The target is a tripartite tricarboxylate transporter substrate binding protein from Cupriavidus.

Target sequence: MGYANNVTLAINKSTFRKLSYRPDNFVPVVLLFKVPNVIAVNNDLPVKTFAELLRYVNDHPGKVTFASPGQGTSGHLTGQLLADRARLTWMHVGYKGSPQAATDVMGGQVNVLIDNMPTILPLIKAGKLRALAVTSLNRSPMLPDLPTIAESGVPGFEGVAWGGLVAPGGTSSDTVARLNAAFNQSLANPALKAKFAALGAEAVGGTPQALSAFAARETVKWAEVVKQAGIEPQ

Starting nanobody, numbered sequentially along the chain: QVQLVETGGGLVQPGGSLRLSCTASGFTFSLRVMTWYRQAPGKQRELVAVIGRSGDYSNYTDSVRGRFTISRDNTKNMVYLQMNSLKPEDTAVYYCNVHNSNSWGQGTQVTVSS

Computed backbone of the complex, before any changes:
Amino acid sequence: MGYANNVTLAINKSTFRKLSYRPDNFVPVVLLFKVPNVIAVNNDLPVKTFAELLRYVNDHPGKVTFASPGQGTSGHLTGQLLADRARLTWMHVGYKGSPQAATDVMGGQVNVLIDNMPTILPLIKAGKLRALAVTSLNRSPMLPDLPTIAESGVPGFEGVAWGGLVAPGGTSSDTVARLNAAFNQSLANPALKAKFAALGAEAVGGTPQALSAFAARETVKWAEVVKQAGIEPQ
Amino acid sequence: QVQLVETGGGLVQPGGSLRLSCTASGFTFSLRVMTWYRQAPGKQRELVAVIGRSGDYSNYTDSVRGRFTISRDNTKNMVYLQMNSLKPEDTAVYYCNVHNSNSWGQGTQVTVSS
Repeated sequence: MGYANNVTLAINKSTFRKLSYRPDNFVPVVLLFKVPNVIAVNNDLPVKTFAELLRYVNDHPGKVTFASPGQGTSGHLTGQLLADRARLTWMHVGYKGSPQAATDVMGGQVNVLIDNMPTILPLIKAGKLRALAVTSLNRSPMLPDLPTIAESGVPGFEGVAWGGLVAPGGTSSDTVARLNAAFNQSLANPALKAKFAALGAEAVGGTPQALSAFAARETVKWAEVVKQAGIEPQ
Repeated sequence: QVQLVETGGGLVQPGGSLRLSCTASGFTFSLRVMTWYRQAPGKQRELVAVIGRSGDYSNYTDSVRGRFTISRDNTKNMVYLQMNSLKPEDTAVYYCNVHNSNSWGQGTQVTVSS
């Protein structure tokens, strides 16, 4: 039994010409968690809502950029997904990690930062950046007043990192069912949910089939994004 | 005060190549993200390429990806745009810019015609 994330299960198929592992050689057990990104802007940018950001980008064609901690990261791919789904024209600027990306957005060199909740949240709380939306399907308890992109005119939008448990091929259905039941009981625990929330994550749970179906949909979604972003397989 | 001087434009046939140069002064060049924009007649300026502070990261608008290469020399305060396989649609005035600044040079005209 092992942990696997969205990169291993859904994204690497589209970003590498050859995998060192077989993604379909695992049996799904349970989806553990999702980690949203936050869309934030430089404080001096004349937008205060996500709707205003969409208008700003539309009114400044070919001029708006968004920063991420690097090419192929959750923030990069989510910004590209938003461009596709909301028909935005903006250009990604990749950094060598979140600190450099955040520094340039706080300084106004780049307009927008898209980064994982745990990383960007302290900057938002300190008033160093203005948060406009969260990229999960549901709002985050860490920023309860911040709308989702999904509720903001892009129905069904979800741009999250996630992780789950898988087992080796050949693991008995009885063993998978027992592991699934145990983890779902833990994930329903309010204290554990609170610990995930404090880390900027959402505890999920569900059936092995729900993990499998989610991973399959994520594979298709990110393959389309990688193609449209012009990311060449490595 | 920021000063930007673009050179290297000219008239070229489709499929040809040009190399644009931009000399920058009046700011700490090595700490800034640099860009090339272009403006075709009757159109707004559009971002063409971006290059990070050290030159390790670059990105391009889709219409030029694979044909244009942005680069920089932080010892000379220069940014470059190598333009290959030029098309008539690339005809524009090209500007370098400190990204998100309002400081513009005169630009350099690129004309691609048979």

None of these binders has been made or assayed, so every structure and outcome is computed rather than measured.

What happens when the binder's CDR2 receives the edit Tyr57Phe?

Prediction: The variant ranks lower than the starting nanobody, which remains the working design. Tyr57 lies against His92, Val93 and Gly94 on a target strand and hydrogen-bonds to His92, including its backbone. Phenylalanine keeps the packing but has no hydroxyl, and the hydrogen bonding disappears. An aromatic ring alone therefore seems insufficient here.

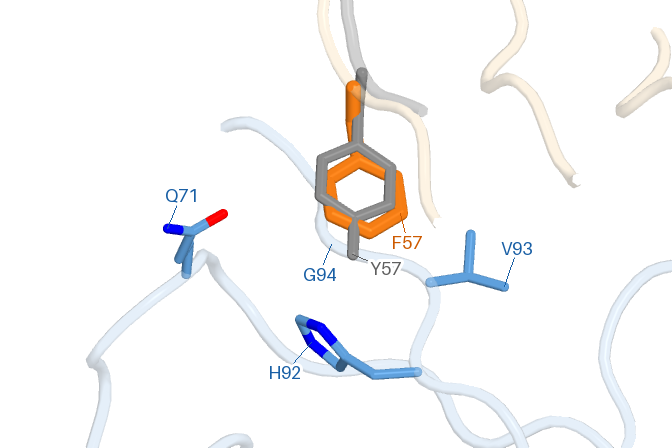
Tyr57Phe beside target Gln71, His92, Val93 and Gly94, with the old side chain in gray, the new one in orange and the target's residues in blue. The close-ups each come from a single predicted structure, whose polar contacts are dashed; a bond that most other predictions lack is treated as absent in the text.

How does Asn100Pro, in the binder's CDR3, compare with the starting design?

Prediction: It is far inferior by the score and is not kept. Asn100 hydrogen-bonds to the backbone of Gly108 and Gln109 in a target loop and rests against Gln109. Proline cannot donate a hydrogen bond and only leans on Gly108. With CDR3 in its present form, the lost polar contacts probably account for the drop.

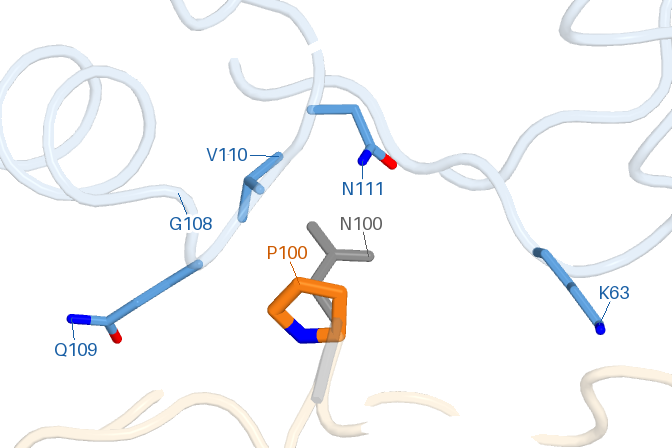
Asn100Pro with target Lys63 and the stretch from Gly108 to Asn111.

What does proline do one position earlier in CDR3, as His99Pro?

Prediction: This edit is predicted to improve binding, and the variant becomes the working design. His99 hydrogen-bonds to target Thr65 and lies against Thr65 and Val110, whereas Pro99 settles on Gln109. The binder's Asn100 also changes partners, giving up its hydrogen bonds to Gly108 and Gln109 for one to the Gly107 backbone. The contacts alone do not explain the gain, but proline restricts the backbone and may hold CDR3 in a shape that suits the target.

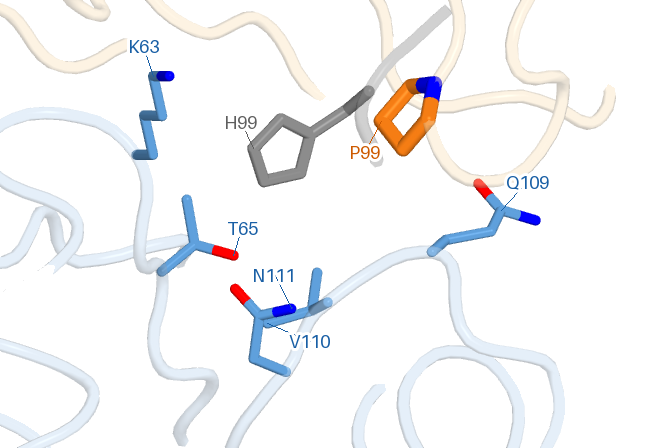
His99Pro with target Lys63, Thr65, Gln109, Val110 and Asn111.

With Pro99 in place, what is the effect of Asn100Leu?

Prediction: The variant ranks much lower than the working design and is dropped. Leucine keeps asparagine's contact with target Gly108 and reaches Asn111, but cannot maintain the hydrogen bond to Gly107. Elsewhere, the binder's Val33 loses its backbone hydrogen bond to Gln109, while its Leu47 gains contact with Gly62 and Lys63. A bulky, branched side chain may fit poorly against this loop and shift the binder.

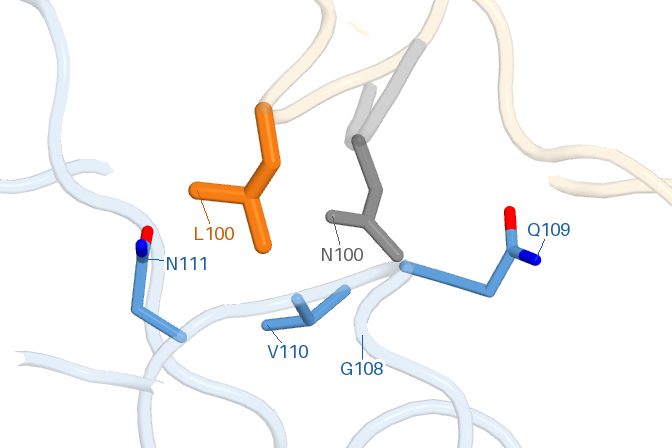
Asn100Leu with target Gly108 through Asn111, the old binder overlaid on the new pose.

How does the working design respond to Arg32Leu in CDR1?

Prediction: A large impairment of binding is expected, so arginine stays. Both side chains lie against target Gln109, and the binder's Asn100 even gains hydrogen bonds to the Gly108 backbone and Asn111. These contacts leave the result unexplained. Arginine's length or charge may matter in a way they do not capture.

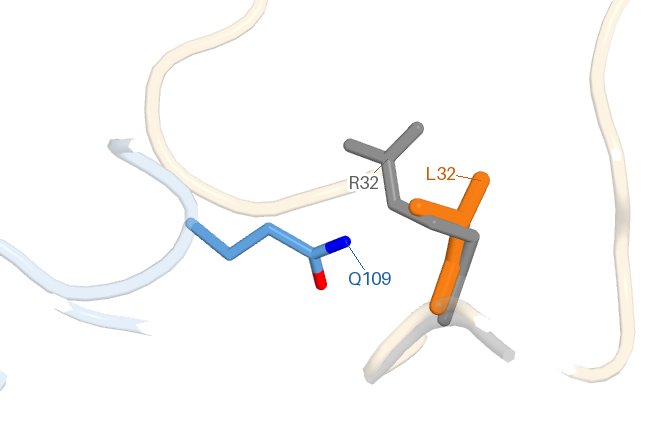
Arg32Leu next to target Gln109.

Back in CDR2, what comes of Tyr57Asn?

Prediction: The variant is inferior by the score, and Tyr57 is retained. Asparagine touches target Gly94 and hydrogen-bonds to its backbone, but loses tyrosine's hold on His92 and Val93. New contacts from the binder's Val33, Leu47 and Asn100 do not make up the difference. The side chain is polar, but apparently too short to span the strand.

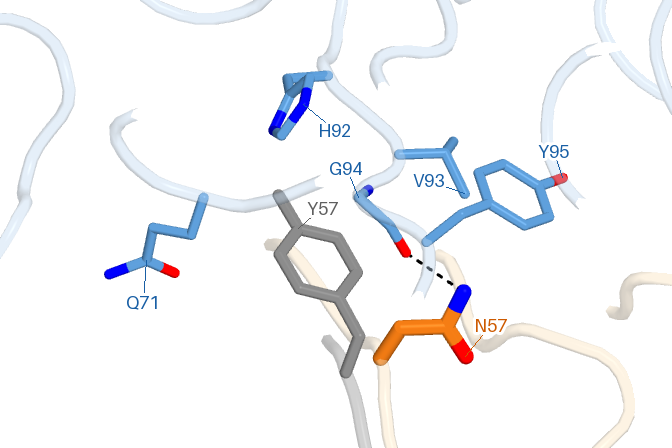
Tyr57Asn with target Gln71 and the stretch from His92 to Tyr95.

And how does Tyr57His fare at the same position?

Prediction: It ranks far below the working design and is set aside. Histidine covers target Val93 and Gly94 and hydrogen-bonds to the Gly94 backbone, yet no longer engages His92. All three replacements lose the hydrogen bonding to His92, which suggests that tyrosine's combination of reach and hydroxyl is what counts. The contacts do not show why histidine suffers most.

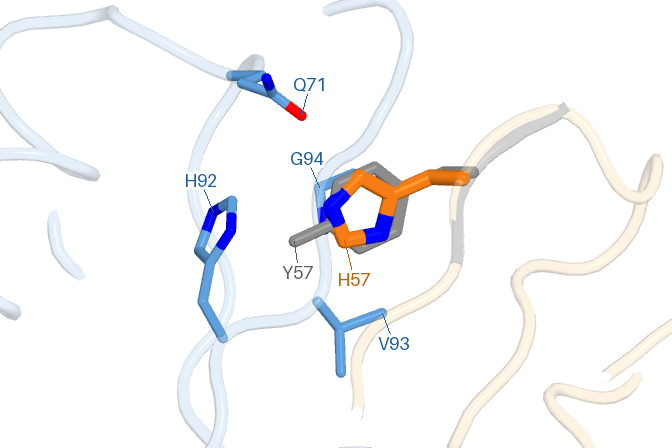
Tyr57His with target Gln71, His92, Val93 and Gly94.

What follows from Asn102Asp, farther along the binder's CDR3?

Prediction: The edit is predicted to impair binding and is not carried forward. Neither residue makes lasting contact with the target. The binder's Leu47 gains contact with Gly62 and Lys63, and its Asn100 gains a hydrogen bond to the Gly108 backbone, none of which explains a decline. The added negative charge may act indirectly, perhaps on the shape of CDR3.

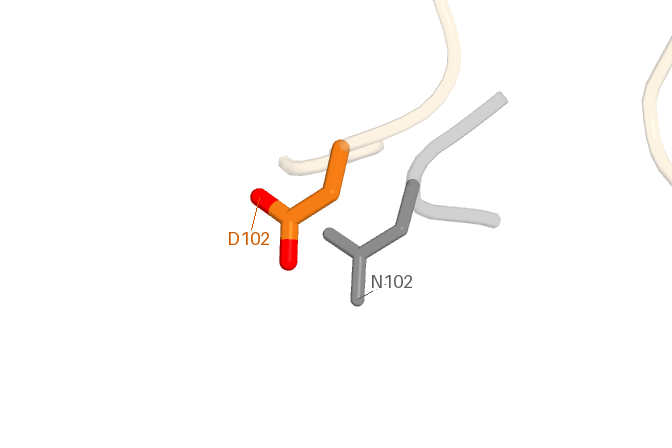
Asn102Asp, with no target residue near enough to be drawn.

What does Arg53Leu do in the binder's CDR2?

Prediction: The variant is greatly inferior by the score, so the working design keeps Arg53. This arginine forms a salt bridge with Asp104 on a target helix, which uncharged leucine cannot do. With leucine, the binder has no reliable modelled position on the target, so its contacts cannot be interpreted. The charge pair plausibly helps anchor the whole interface.

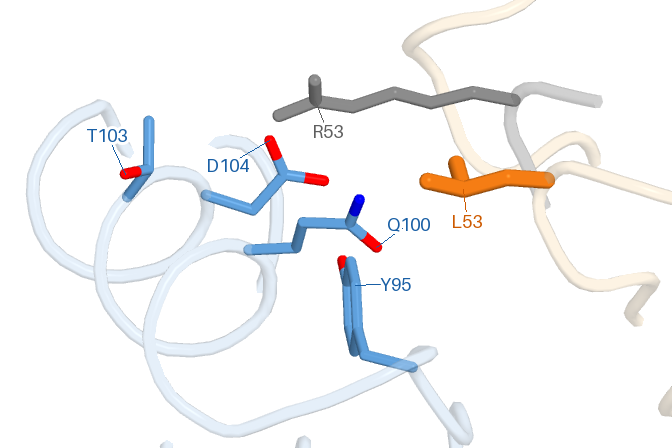
Arg53Leu with target Tyr95, Gln100, Thr103 and Asp104.

What is the outcome of Asn100Pro when the binder's residue 99 is proline?

Prediction: The variant ranks higher and takes over as the working design, carrying both Pro99 and Pro100. Proline keeps the contact with target Gly108 and gives up the hydrogen bond to the Gly107 backbone. Beside His99, this same edit removes bonding to both Gly108 and Gln109, but beside Pro99 that bonding is already gone. There may thus be less to lose, while consecutive prolines may stiffen the loop in a useful shape. An edit's value can reverse when its neighbor changes.

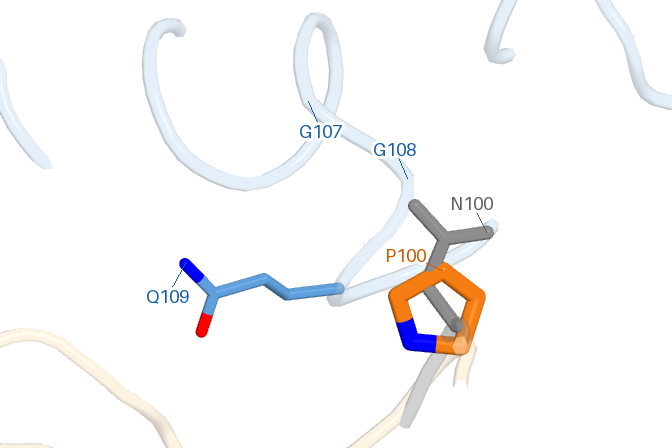
Asn100Pro with target Gly107, Gly108 and Gln109.

How does Leu31Ser, in the binder's CDR1, affect the new working design?

Prediction: The ranking is essentially unchanged, and Leu31 stays. Leucine hydrogen-bonds to target Gln109 through its own backbone, while serine only grazes that residue. Since the original contact does not involve the side chain, and weakening it makes little difference, this position seems to contribute little.

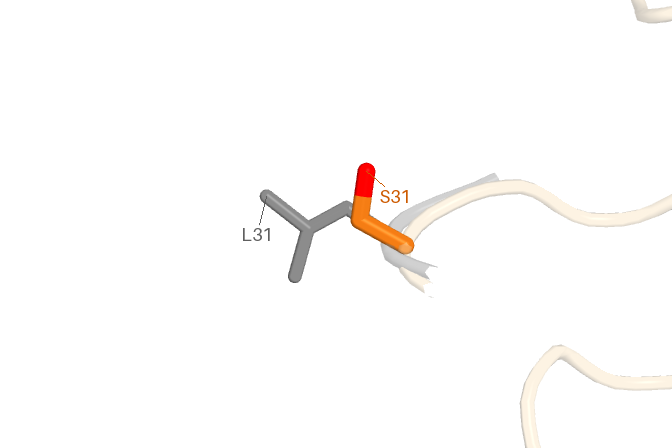
Leu31Ser, with no target residue within drawing range.

What happens with Pro100Thr in CDR3?

Prediction: Binding is predicted to be strongly impaired, and Pro100 remains. Where proline simply rests on target Gly108, threonine also hydrogen-bonds to its backbone and touches Gln109. The binder's Leu47 gains contact with Gly62 and Lys63 as well. A richer set of contacts with a poorer outcome suggests that, next to Pro99, backbone shape matters more than hydrogen bonding.

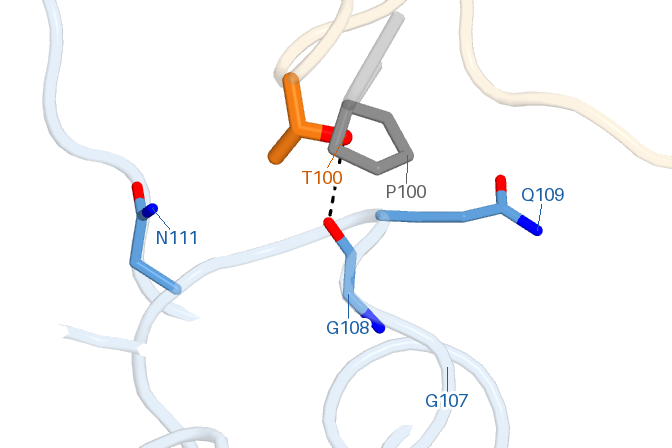
Pro100Thr with target Gly107, Gly108, Gln109 and Asn111.

What is the result of Val50Thr in the binder's CDR2?

Prediction: This variant ranks far lower and is discarded. Val50 sits against Met91 and Val93, a hydrophobic patch on the target strand. Threonine is similar in size but swaps a methyl group for a hydroxyl, and it keeps only the Met91 contact. Placing a polar group on this patch without a hydrogen-bond partner is probably costly. Added contact between the binder's Leu47 and target Gly62 and Lys63 does not compensate.

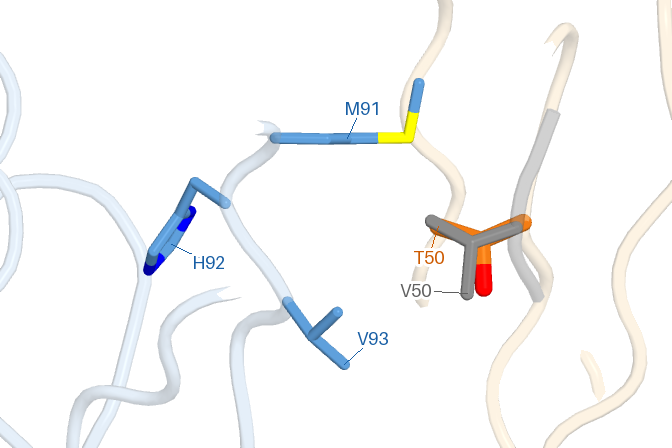
Val50Thr with target Met91, His92 and Val93.

How does Val33Ile, in the binder's CDR1, compare with the working design?

Prediction: It is superior by the score and becomes the working design. Val33 hydrogen-bonds to target Gln109 through its backbone. Isoleucine preserves that bond and, being one carbon larger, also presses against Gln109. It likely fills a little spare room without disturbing the backbone.

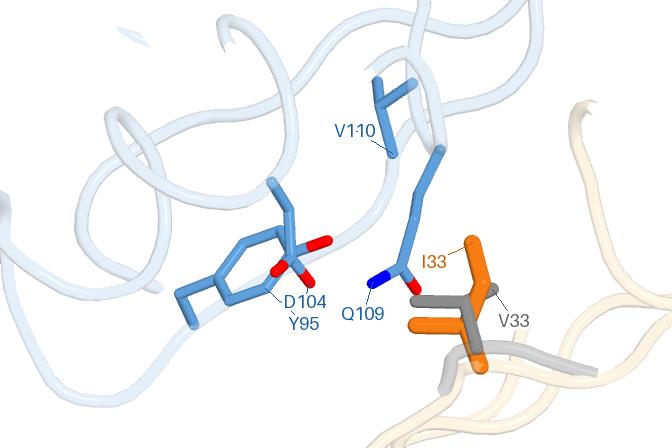
Val33Ile with target Tyr95, Asp104, Gln109 and Val110.

The best design overall combines Val33Ile, His99Pro and Asn100Pro. It ranks far higher than the starting nanobody, and its interface is predicted with confidence.

Final sequence: QVQLVETGGGLVQPGGSLRLSCTASGFTFSLRIMTWYRQAPGKQRELVAVIGRSGDYSNYTDSVRGRFTISRDNTKNMVYLQMNSLKPEDTAVYYCNVPPSNSWGQGTQVTVSS

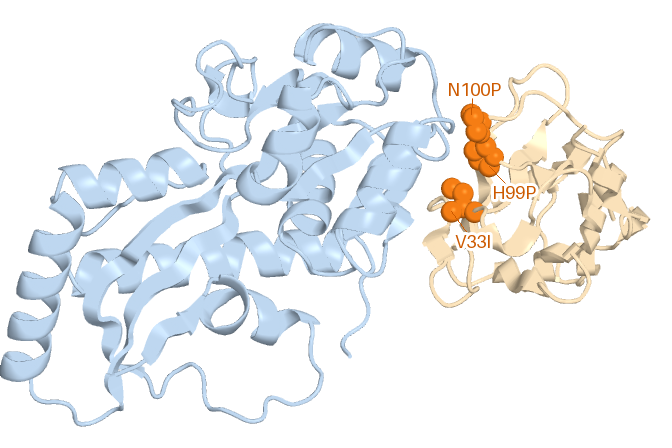
The final complex, with the target in pale blue, the binder in pale orange and the side chains that differ from the start as orange spheres.

The predictions favor a binder that holds the target's strand from Met91 to Gly94, the charge at Asp104, and the loop at Gly108 and Gln109. On the strand, they favor nonpolar valine at binder position 50 and tyrosine at 57, whose ring covers the surface while it hydrogen-bonds to His92. Opposite Asp104, they favor positively charged Arg53. Around the loop, they favor Arg32, the slightly larger hydrophobic Ile33, and prolines at 99 and 100, with Pro100 helping only once Pro99 is present.

The modelled interface also relies on binder Leu47 meeting target Gly62 and Met91, binder Asp56 pairing with target Lys96, and binder Asn59 meeting target Met91 and His92, although no variant tests these positions. Binder position 31 tolerates serine. The predictions argue against threonine at 50, phenylalanine, asparagine or histidine at 57, leucine in place of either Arg32 or Arg53, leucine or threonine at 100, and aspartate at 102.